Side-chain changes in a minibinder against a bacterial MIP18 family-like domain-containing protein

The target was a bacterial MIP18 family-like domain-containing protein.

Target sequence: MKQFVPLKLDDSENHEKPVQQELPPSDAPVVDRIIANIKTVYDPEIPVDIFSLGLIYSVRFYEETKKAEVVMTLTSPGCFAAGMIPGQVEQKVLEVPEVETVHVELTFDPPWDKSMMSEAAKLELGFW

Starting binder sequence: QSYSHRTKADLKDMKKFQDLVEYYGKEGDAEEILRLAKEYQKKHNNEFYYYYGLYIIEKYILQ

In silico complex, binder last:
């Protein structure tokens, strides 16, 4: 079942906040601050952050329970070093003060593809 | 593998683990890193610890 697209071009869950290199203000929406922290996680083989790679399919924050939910993938199911990435995402999301718990779901449906990378990431890696 | 909800307490343990294996990585002690990685993985049911330990061994020791 196709349920997810990368959070890069169609930012419907996170209305206007663009990809940016600077930290958002401390009063920015919790979801924006969660995404900013996720952008500090890098793929061990591809020198680009996992958000720009298109590995993050969904980010949600539930104010009532202070729970964050992240749906993500990896560039390859067999990547040994990528096995640590979901835990790094857990760590970065938990660093947001409002987040009491996090659940990271790893899925390969849809499988990741190079077209999911941001245009900036494609240019940086020399993919035209 | 089933992934549990993680909490602020888990964050504290993850940071403690990372500091420990970084120290032993710089000391060249891969055996201790593996011991810690397996211990934390089992205690927390989180494969992050195992793979992070292996990453540190590769980073500092198995160049």
């Amino acid at each position: 079942m196709k349920q997810f697209v990368p959070l890069k071009l169609d930012d419907s869950e996170n209305h206007e906040k663009p990809v940016q290199q600077e930290l958002p203000p401390s009063d920015a929406p919790v979801v924006d601050r969660i995404i900013a922290n996720i952008k500090t996680v890098y793929d061990p083989e591809i020198p680009v952050d996992i958000f720009s790679l298109g590995l993050i399919y969904s980010v949600r924050f539930y104010e009532e329970t202070k729970k964050a939910e992240v749906v993500m993938t990896l560039t390859s199911p067999g990547c040994f070093a990528a096995g640590m990435i979901p835990g790094q995402v857990e760590q970065k999301v938990l660093e947001v003060p409002e987040v009491e718990t996090v659940h990271v779901e790893l899925t390969f449906d849809p499988p990741w593809d190079k077209s999911m990378m941001s245009e900036a990431a494609k240019l940086e890696l020399g993919f035209w | 593998q089933s992934y549990s909800h993680r909490t602020k307490a888990d964050l504290k343990d993850m940071k403690k683990f990372q500091d420990l294996v970084e120290y032993y990585g710089k000391e060249g002690d891969a055996e201790e890193i593996l011991r810690l990685a397996k211990e934390y993985q089992k205690k927390h049911n989180n494969e992050f610890y195992y793979y992070y330990g292996l990453y540190i061994i590769e980073k500092y020791i198995l160049q």

All structures were predicted, and every outcome was inferred from them rather than measured.

The variant Arg6Lys/Leu11Glu ranked far worse than the starting design and could not be placed reliably on the target. Binder Arg6 had formed a salt bridge with target Glu90 and a backbone hydrogen bond with target Val102, while Leu11 had rested against target Gln91, Leu94 and Glu95. Lysine kept the charge with less reach, and glutamate brought an acid to a partly nonpolar, partly acidic patch, so either could have contributed.

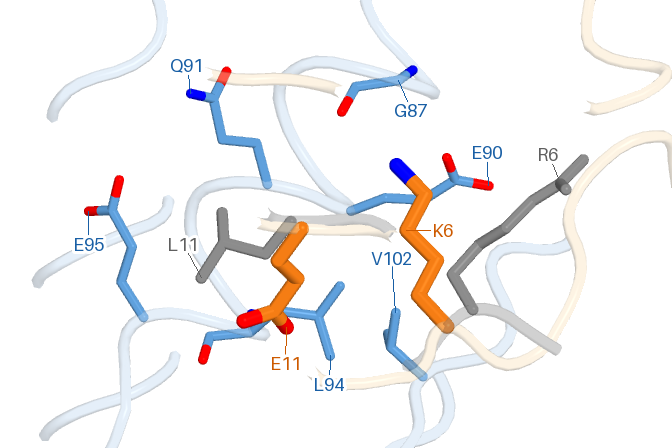
Arg6Lys/Leu11Glu overlaid on the earlier pose, with old side chains gray, new ones orange, and target residues, including Glu90, Leu94 and Glu95, blue. In every panel, a dashed line is a polar contact in that particular model; the discussion ignores those that don't recur across predictions.

Asn46Ser/Tyr52Trp also scored far below the starting design, with no dependable binding position. Binder Asn46 had hydrogen-bonded to target Glu90, and Tyr52 had lain against target Met84. Serine may have been too short, or tryptophan too bulky.

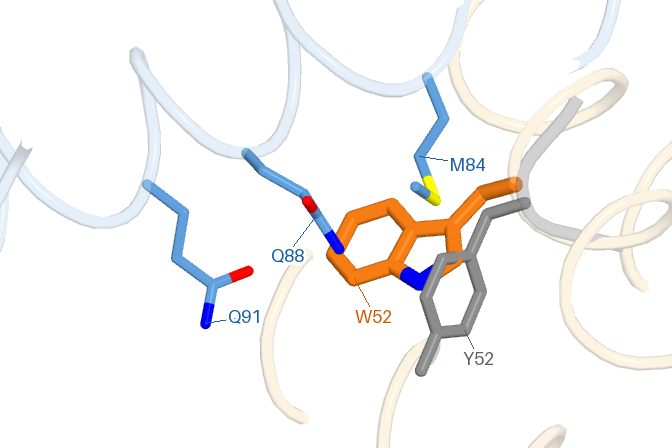
Tyr52Trp with target Met84, Gln88 and Gln91.

Gln18Thr/Asn46Ile was expected to be a much weaker binder. Threonine retained the hydrogen bond to target Gln91, but the nonpolar isoleucine lost the one to target Glu90. The binder also gained contacts at target Glu100 and Thr101 and lost some packing at Lys67, Gly87 and Glu95, suggesting a shifted fit.

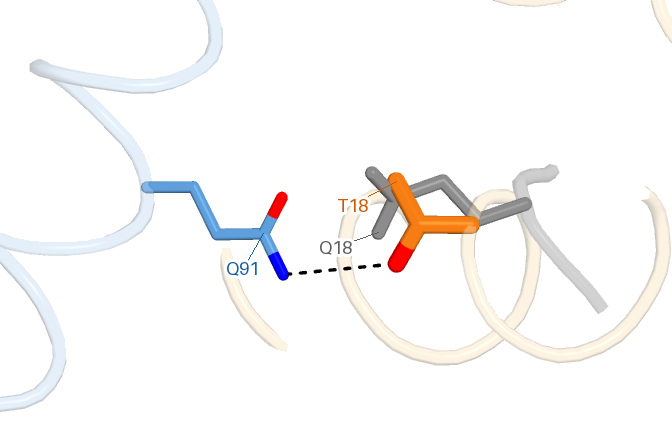
Gln18Thr beside target Gln91.

His5Tyr/Arg6Met ranked about level with the starting design and was not kept. Binder His5 had contacted target Lys67 and His103; tyrosine also reached Glu69, Thr101 and Val102, hydrogen-bonding to Glu69 instead of Lys67. Methionine kept the backbone bond to target Val102 and lay against Glu90 and Leu94, without the salt bridge. Binder Leu11 and Met14 lost packing, so gains and losses may have cancelled.

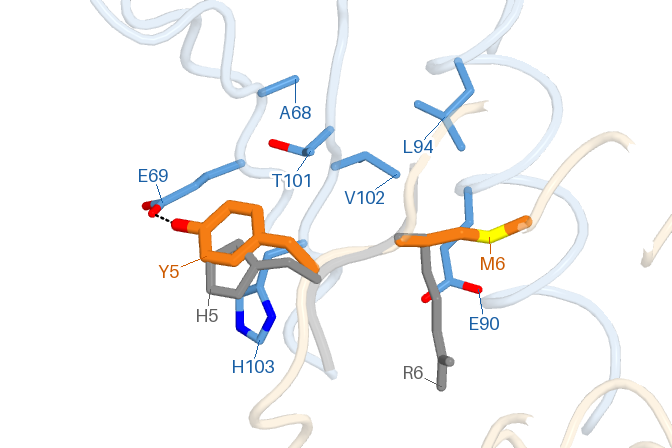
His5Tyr/Arg6Met with target Glu69, Glu90, Leu94 and His103.

Tyr3Gly/Tyr52Phe ranked better and became the working design. Binder position 3 had no persistent target contact before or after, and the ring at 52, now without its hydroxyl, only grazed target Met84. These contacts did not explain the gain.

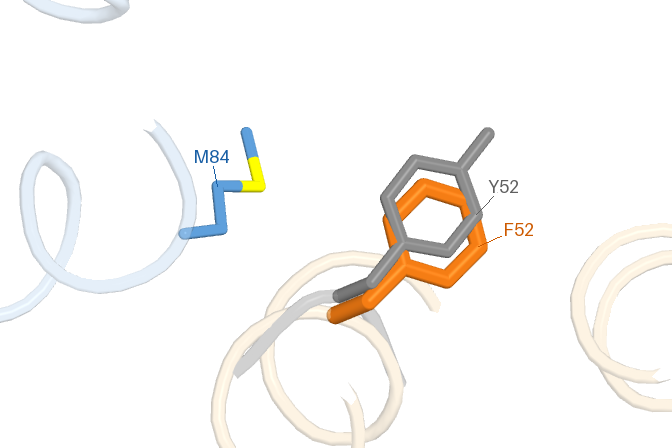
Tyr52Phe beside target Met84.

Arg6His/Thr7Asn/Glu58Leu scored far below the working design, and its placement was uncertain. Binder Thr7 and Glu58 had only brushed the target, whereas Arg6 had paired with target Glu90. The shorter, mostly neutral histidine was therefore a plausible cause, though it was not tested alone.

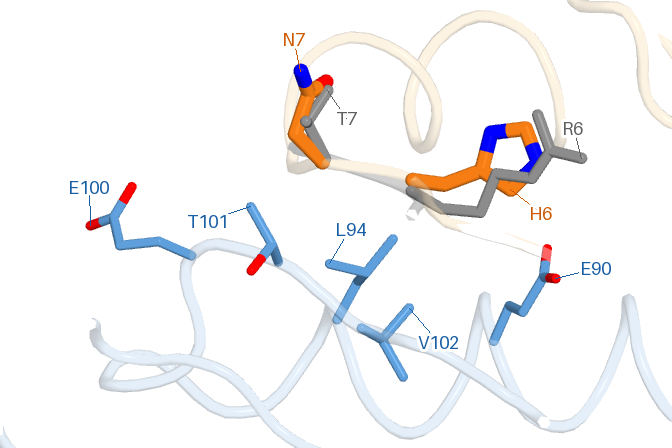
Arg6His and Thr7Asn with target Glu90, Thr101 and Val102.

Arg6Met/Asn45Gly likewise ranked far worse. Methionine again traded the salt bridge for packing against target Glu90 and Leu94, this time without tyrosine beside it. Binder Lys8 gained contact with target Glu100, but His5 lost its packing against target His103, as did Leu11 against target Glu95. Binder position 45 stayed out of steady contact, although glycine may have loosened its loop.

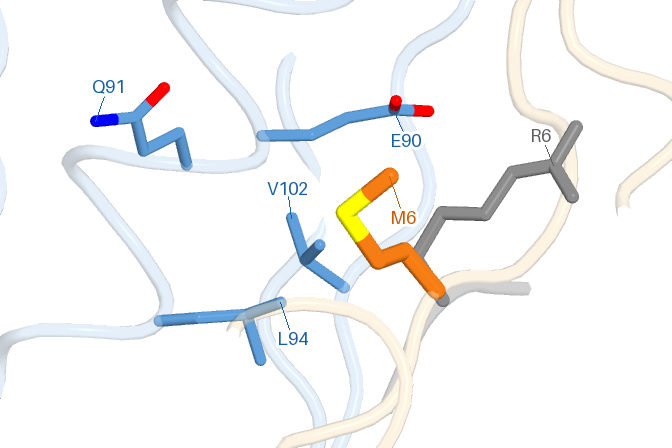
Arg6Met with target Glu90, Gln91, Leu94 and Val102.

Ser4Gln/His5Tyr/Glu58Asp was expected to be a stronger binder, and all three changes entered the working design. Binder Tyr5 again spread over the target's strand residues Lys67, Glu69, Thr101, Val102 and His103 and hydrogen-bonded to Glu69, now with Arg6 retained. Binder position 4 still bonded to target His103, through a backbone hydrogen bond, and position 58 lost its faint contact with target Phe80. The broader reach of tyrosine was the likeliest explanation, but no variant isolated it.

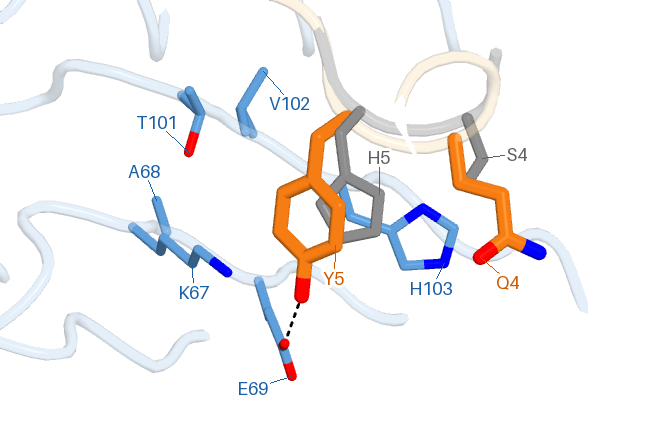
His5Tyr and Ser4Gln with target Lys67, Glu69, Thr101 and His103.

Against this working design, Tyr5Leu/Arg6Trp/Leu11Tyr ranked far worse and gave no trustworthy complex. Leucine could not replace the tyrosine's hydrogen bond to target Glu69, nor tryptophan the salt bridge to target Glu90. Large rings at binder positions 6 and 11 may also have crowded the target helix.

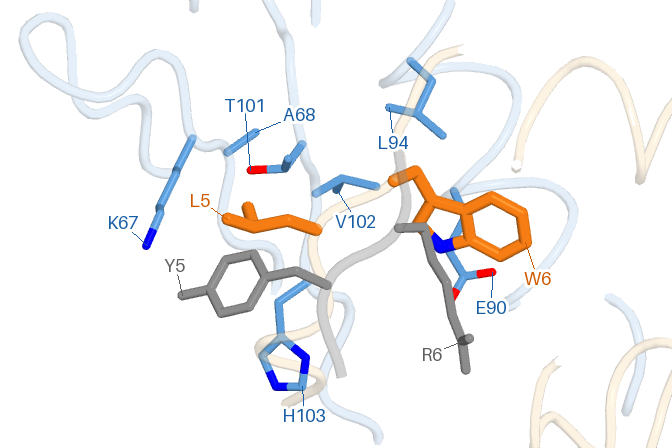
Arg6Trp and Tyr5Leu overlaid on the earlier pose, with target Lys67, Glu90 and His103.

Gln4Trp/Lys8Leu/Tyr51Phe scored far below the working design and could not be positioned with confidence. Binder Lys8 had hydrogen-bonded to the backbone of target Leu94, Val96 and Val99, where a helix gives way to a loop. Exposed carbonyls at a helix end suit a charged amine, which leucine lacks. This seemed the likeliest loss, although binder Gln4 had bonded to target His103 and Tyr51 had covered target Phe80, Gly83 and Met84.

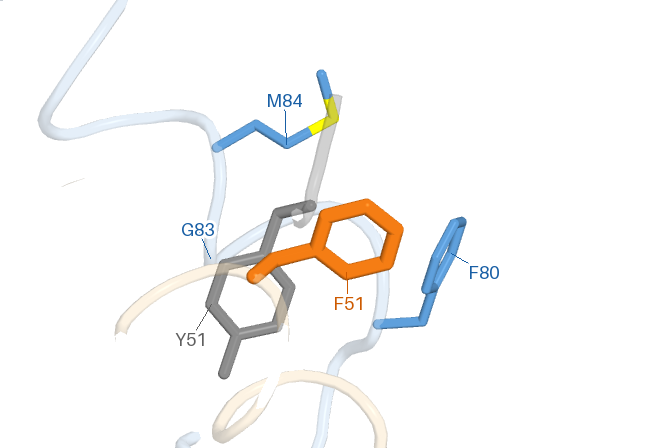
Tyr51Phe with target Phe80, Gly83 and Met84.

A much weaker binder was predicted for Asp19Glu/Phe52Glu. Binder position 19 had no lasting target contact in either form. Phe52 sat against target Met84 in the working design, whereas glutamate only skimmed Met84 and Gln88. Binder Phe48 also lost its packing against target Met84, and Met14 against target Gly87. A charge was probably ill suited to this hydrophobic patch.

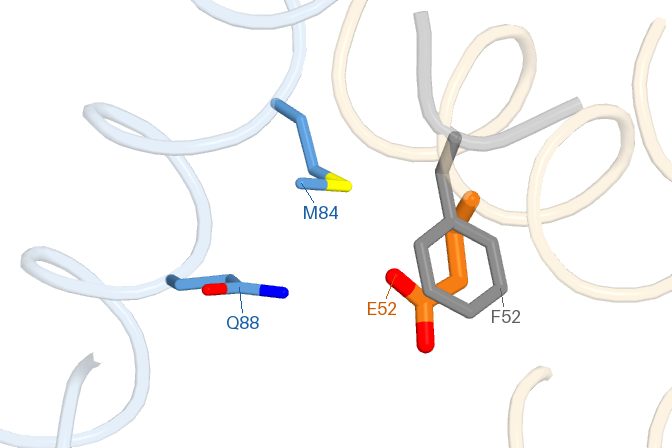
Phe52Glu with target Met84 and Gln88.

Thr7Ser/Leu11Tyr/Phe48Trp ranked worse. Binder position 7 remained peripheral, while both larger rings kept the earlier packing: Tyr11 added a hydrogen bond to target Glu95, and Trp48 reached target Gln91 and bonded to Gln88. However, binder Asn46 lost its bond to target Glu90. The added contacts may not have repaid that loss or the cost of fitting more bulk.

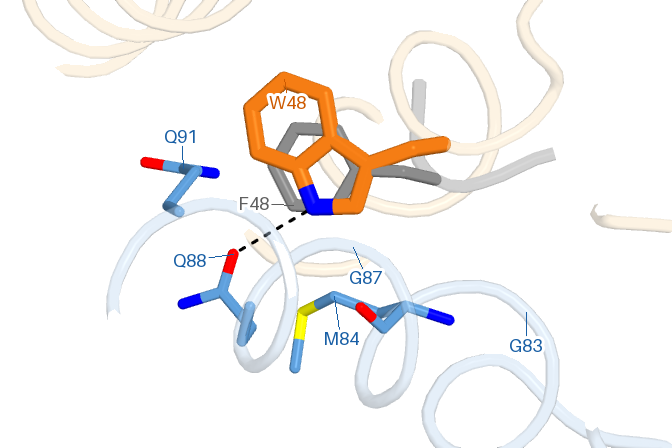
Phe48Trp with target Met84, Gly87, Gln88 and Gln91.

Arg6Asn/Phe48Leu scored far below the working design, leaving no reliable arrangement to inspect. The short, neutral asparagine could not form a salt bridge with target Glu90. Binder Phe48 had lain over target Met84 and Gly87, where the absence of a side chain on glycine leaves room for a flat ring, and branched leucine may have fitted less well.

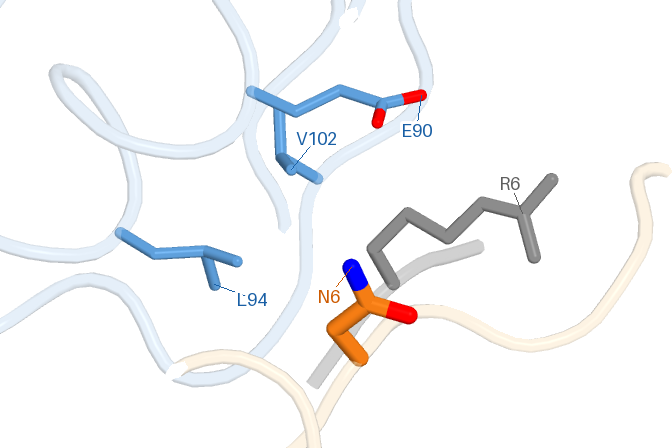
Arg6Asn overlaid on the earlier pose, with target Glu90, Leu94 and Val102.

Arg6Ile/Thr7Asn was expected to be a weaker binder. Isoleucine kept the backbone bond to target Val102 and nestled against Glu90, Leu94 and Val102, while binder position 7 stayed marginal. A nonpolar side chain thus fitted at position 6, but its packing apparently did not make up for the salt bridge.

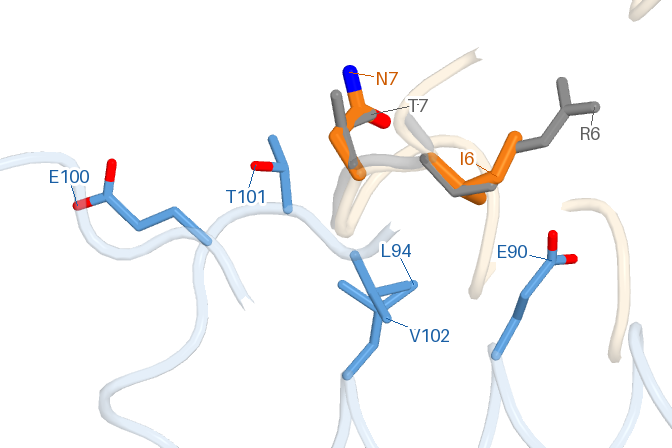
Arg6Ile/Thr7Asn with target Glu90, Leu94, Thr101 and Val102.

Tyr5Asn/Arg6His/Asn46Lys ranked far worse. Binder Asn5 made only glancing contact with the target strands and lost the bond to target Glu69. Binder His6 hydrogen-bonded to target Glu90, and the new lysine took over the salt bridge. Pairing that glutamate from elsewhere was evidently not enough, perhaps because so much strand packing had gone.

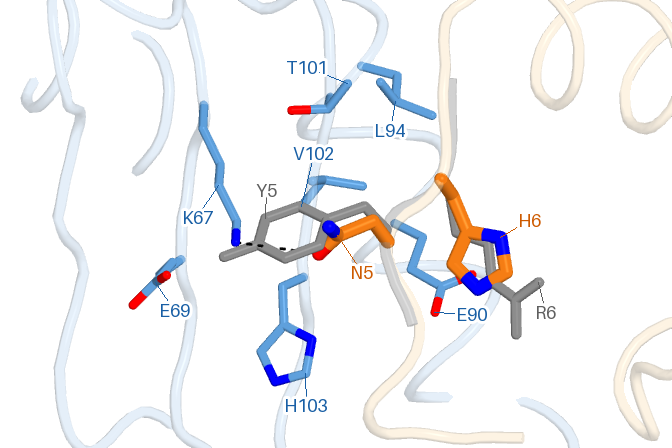
Arg6His and Tyr5Asn with target Lys67, Glu69, Glu90 and His103.

With Lys8Phe/Met14Lys, the design scored far below the working design and had no well-defined position. Phenylalanine could not donate the lysine's hydrogen bonds to the target backbone. The new lysine put a charge where binder Met14 had lain against target Gly87 and Gln91. Either change could have been responsible.

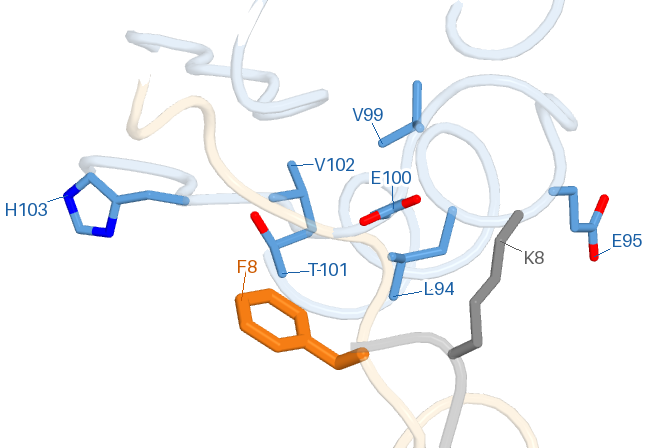
Lys8Phe overlaid on the earlier pose, with target Leu94, Glu95, Val99 and Glu100.

Gln4His/Arg6Glu/Tyr51Asn was expected to be a far weaker binder, and its modelled placement was unreliable. Glutamate at binder position 6 would probably repel target Glu90, and asparagine removed the ring that had covered target Phe80, Gly83 and Met84. The backbone bond between binder position 4 and target His103 may have depended less on the side chain.

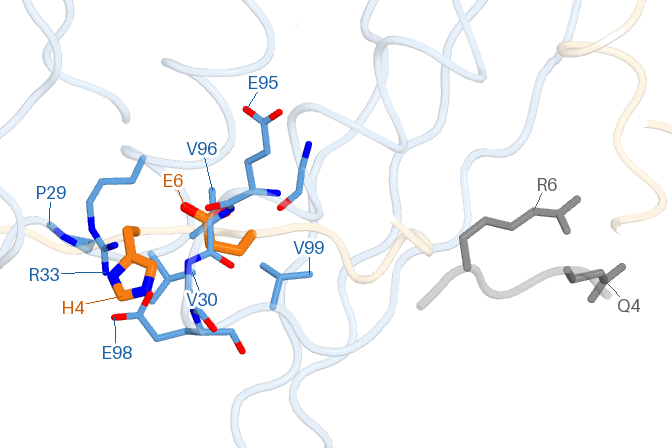
Arg6Glu and Gln4His overlaid on the earlier pose, with target Arg33, Glu95, Pro97 and Glu98.

The best design overall carried Tyr3Gly/Ser4Gln/His5Tyr/Tyr52Phe/Glu58Asp. It ranked better than the starting design, and its interface was predicted with confidence.

Final binder sequence: QSGQYRTKADLKDMKKFQDLVEYYGKEGDAEEILRLAKEYQKKHNNEFYYYFGLYIIDKYILQ

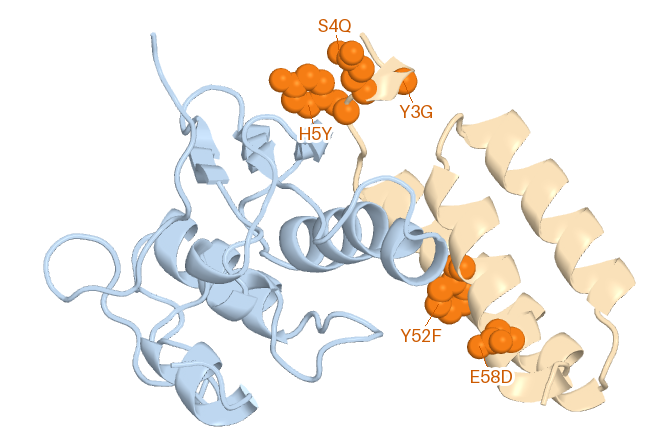
The final complex, with the target pale blue, the binder pale orange and side chains that differ from the start as orange spheres.

The predictions favored a binder loop lying along the target strands, with tyrosine at position 5 to cover them and bond to target Glu69, and arginine at 6 to pair with target Glu90 while its backbone bonded to target Val102. In the binder's first helix, they favored lysine at 8 for the backbone of target Leu94, Val96 and Val99, and medium-sized nonpolar side chains at 11 and 14 against the target helix. Binder Lys15, never varied, paired with target Glu95, while Gln18 and Asn46 offered amides to target Gln91 and Glu90. Aromatic rings at binder positions 48, 51, 52 and the unvaried 55 covered the patch around target Met84.

Because changes always came in groups, the role of each position remained an inference. On that basis, the predictions favored avoiding charges at binder positions 11, 14 and 52, nonpolar replacements for Lys8, smaller side chains at 5, 48 and 51, extra bulk at 11 and 48, and replacement of Asn46. No variant lacking binder Arg6 ranked better, and added contacts did not improve a design that had given up either of its original links to target Glu90.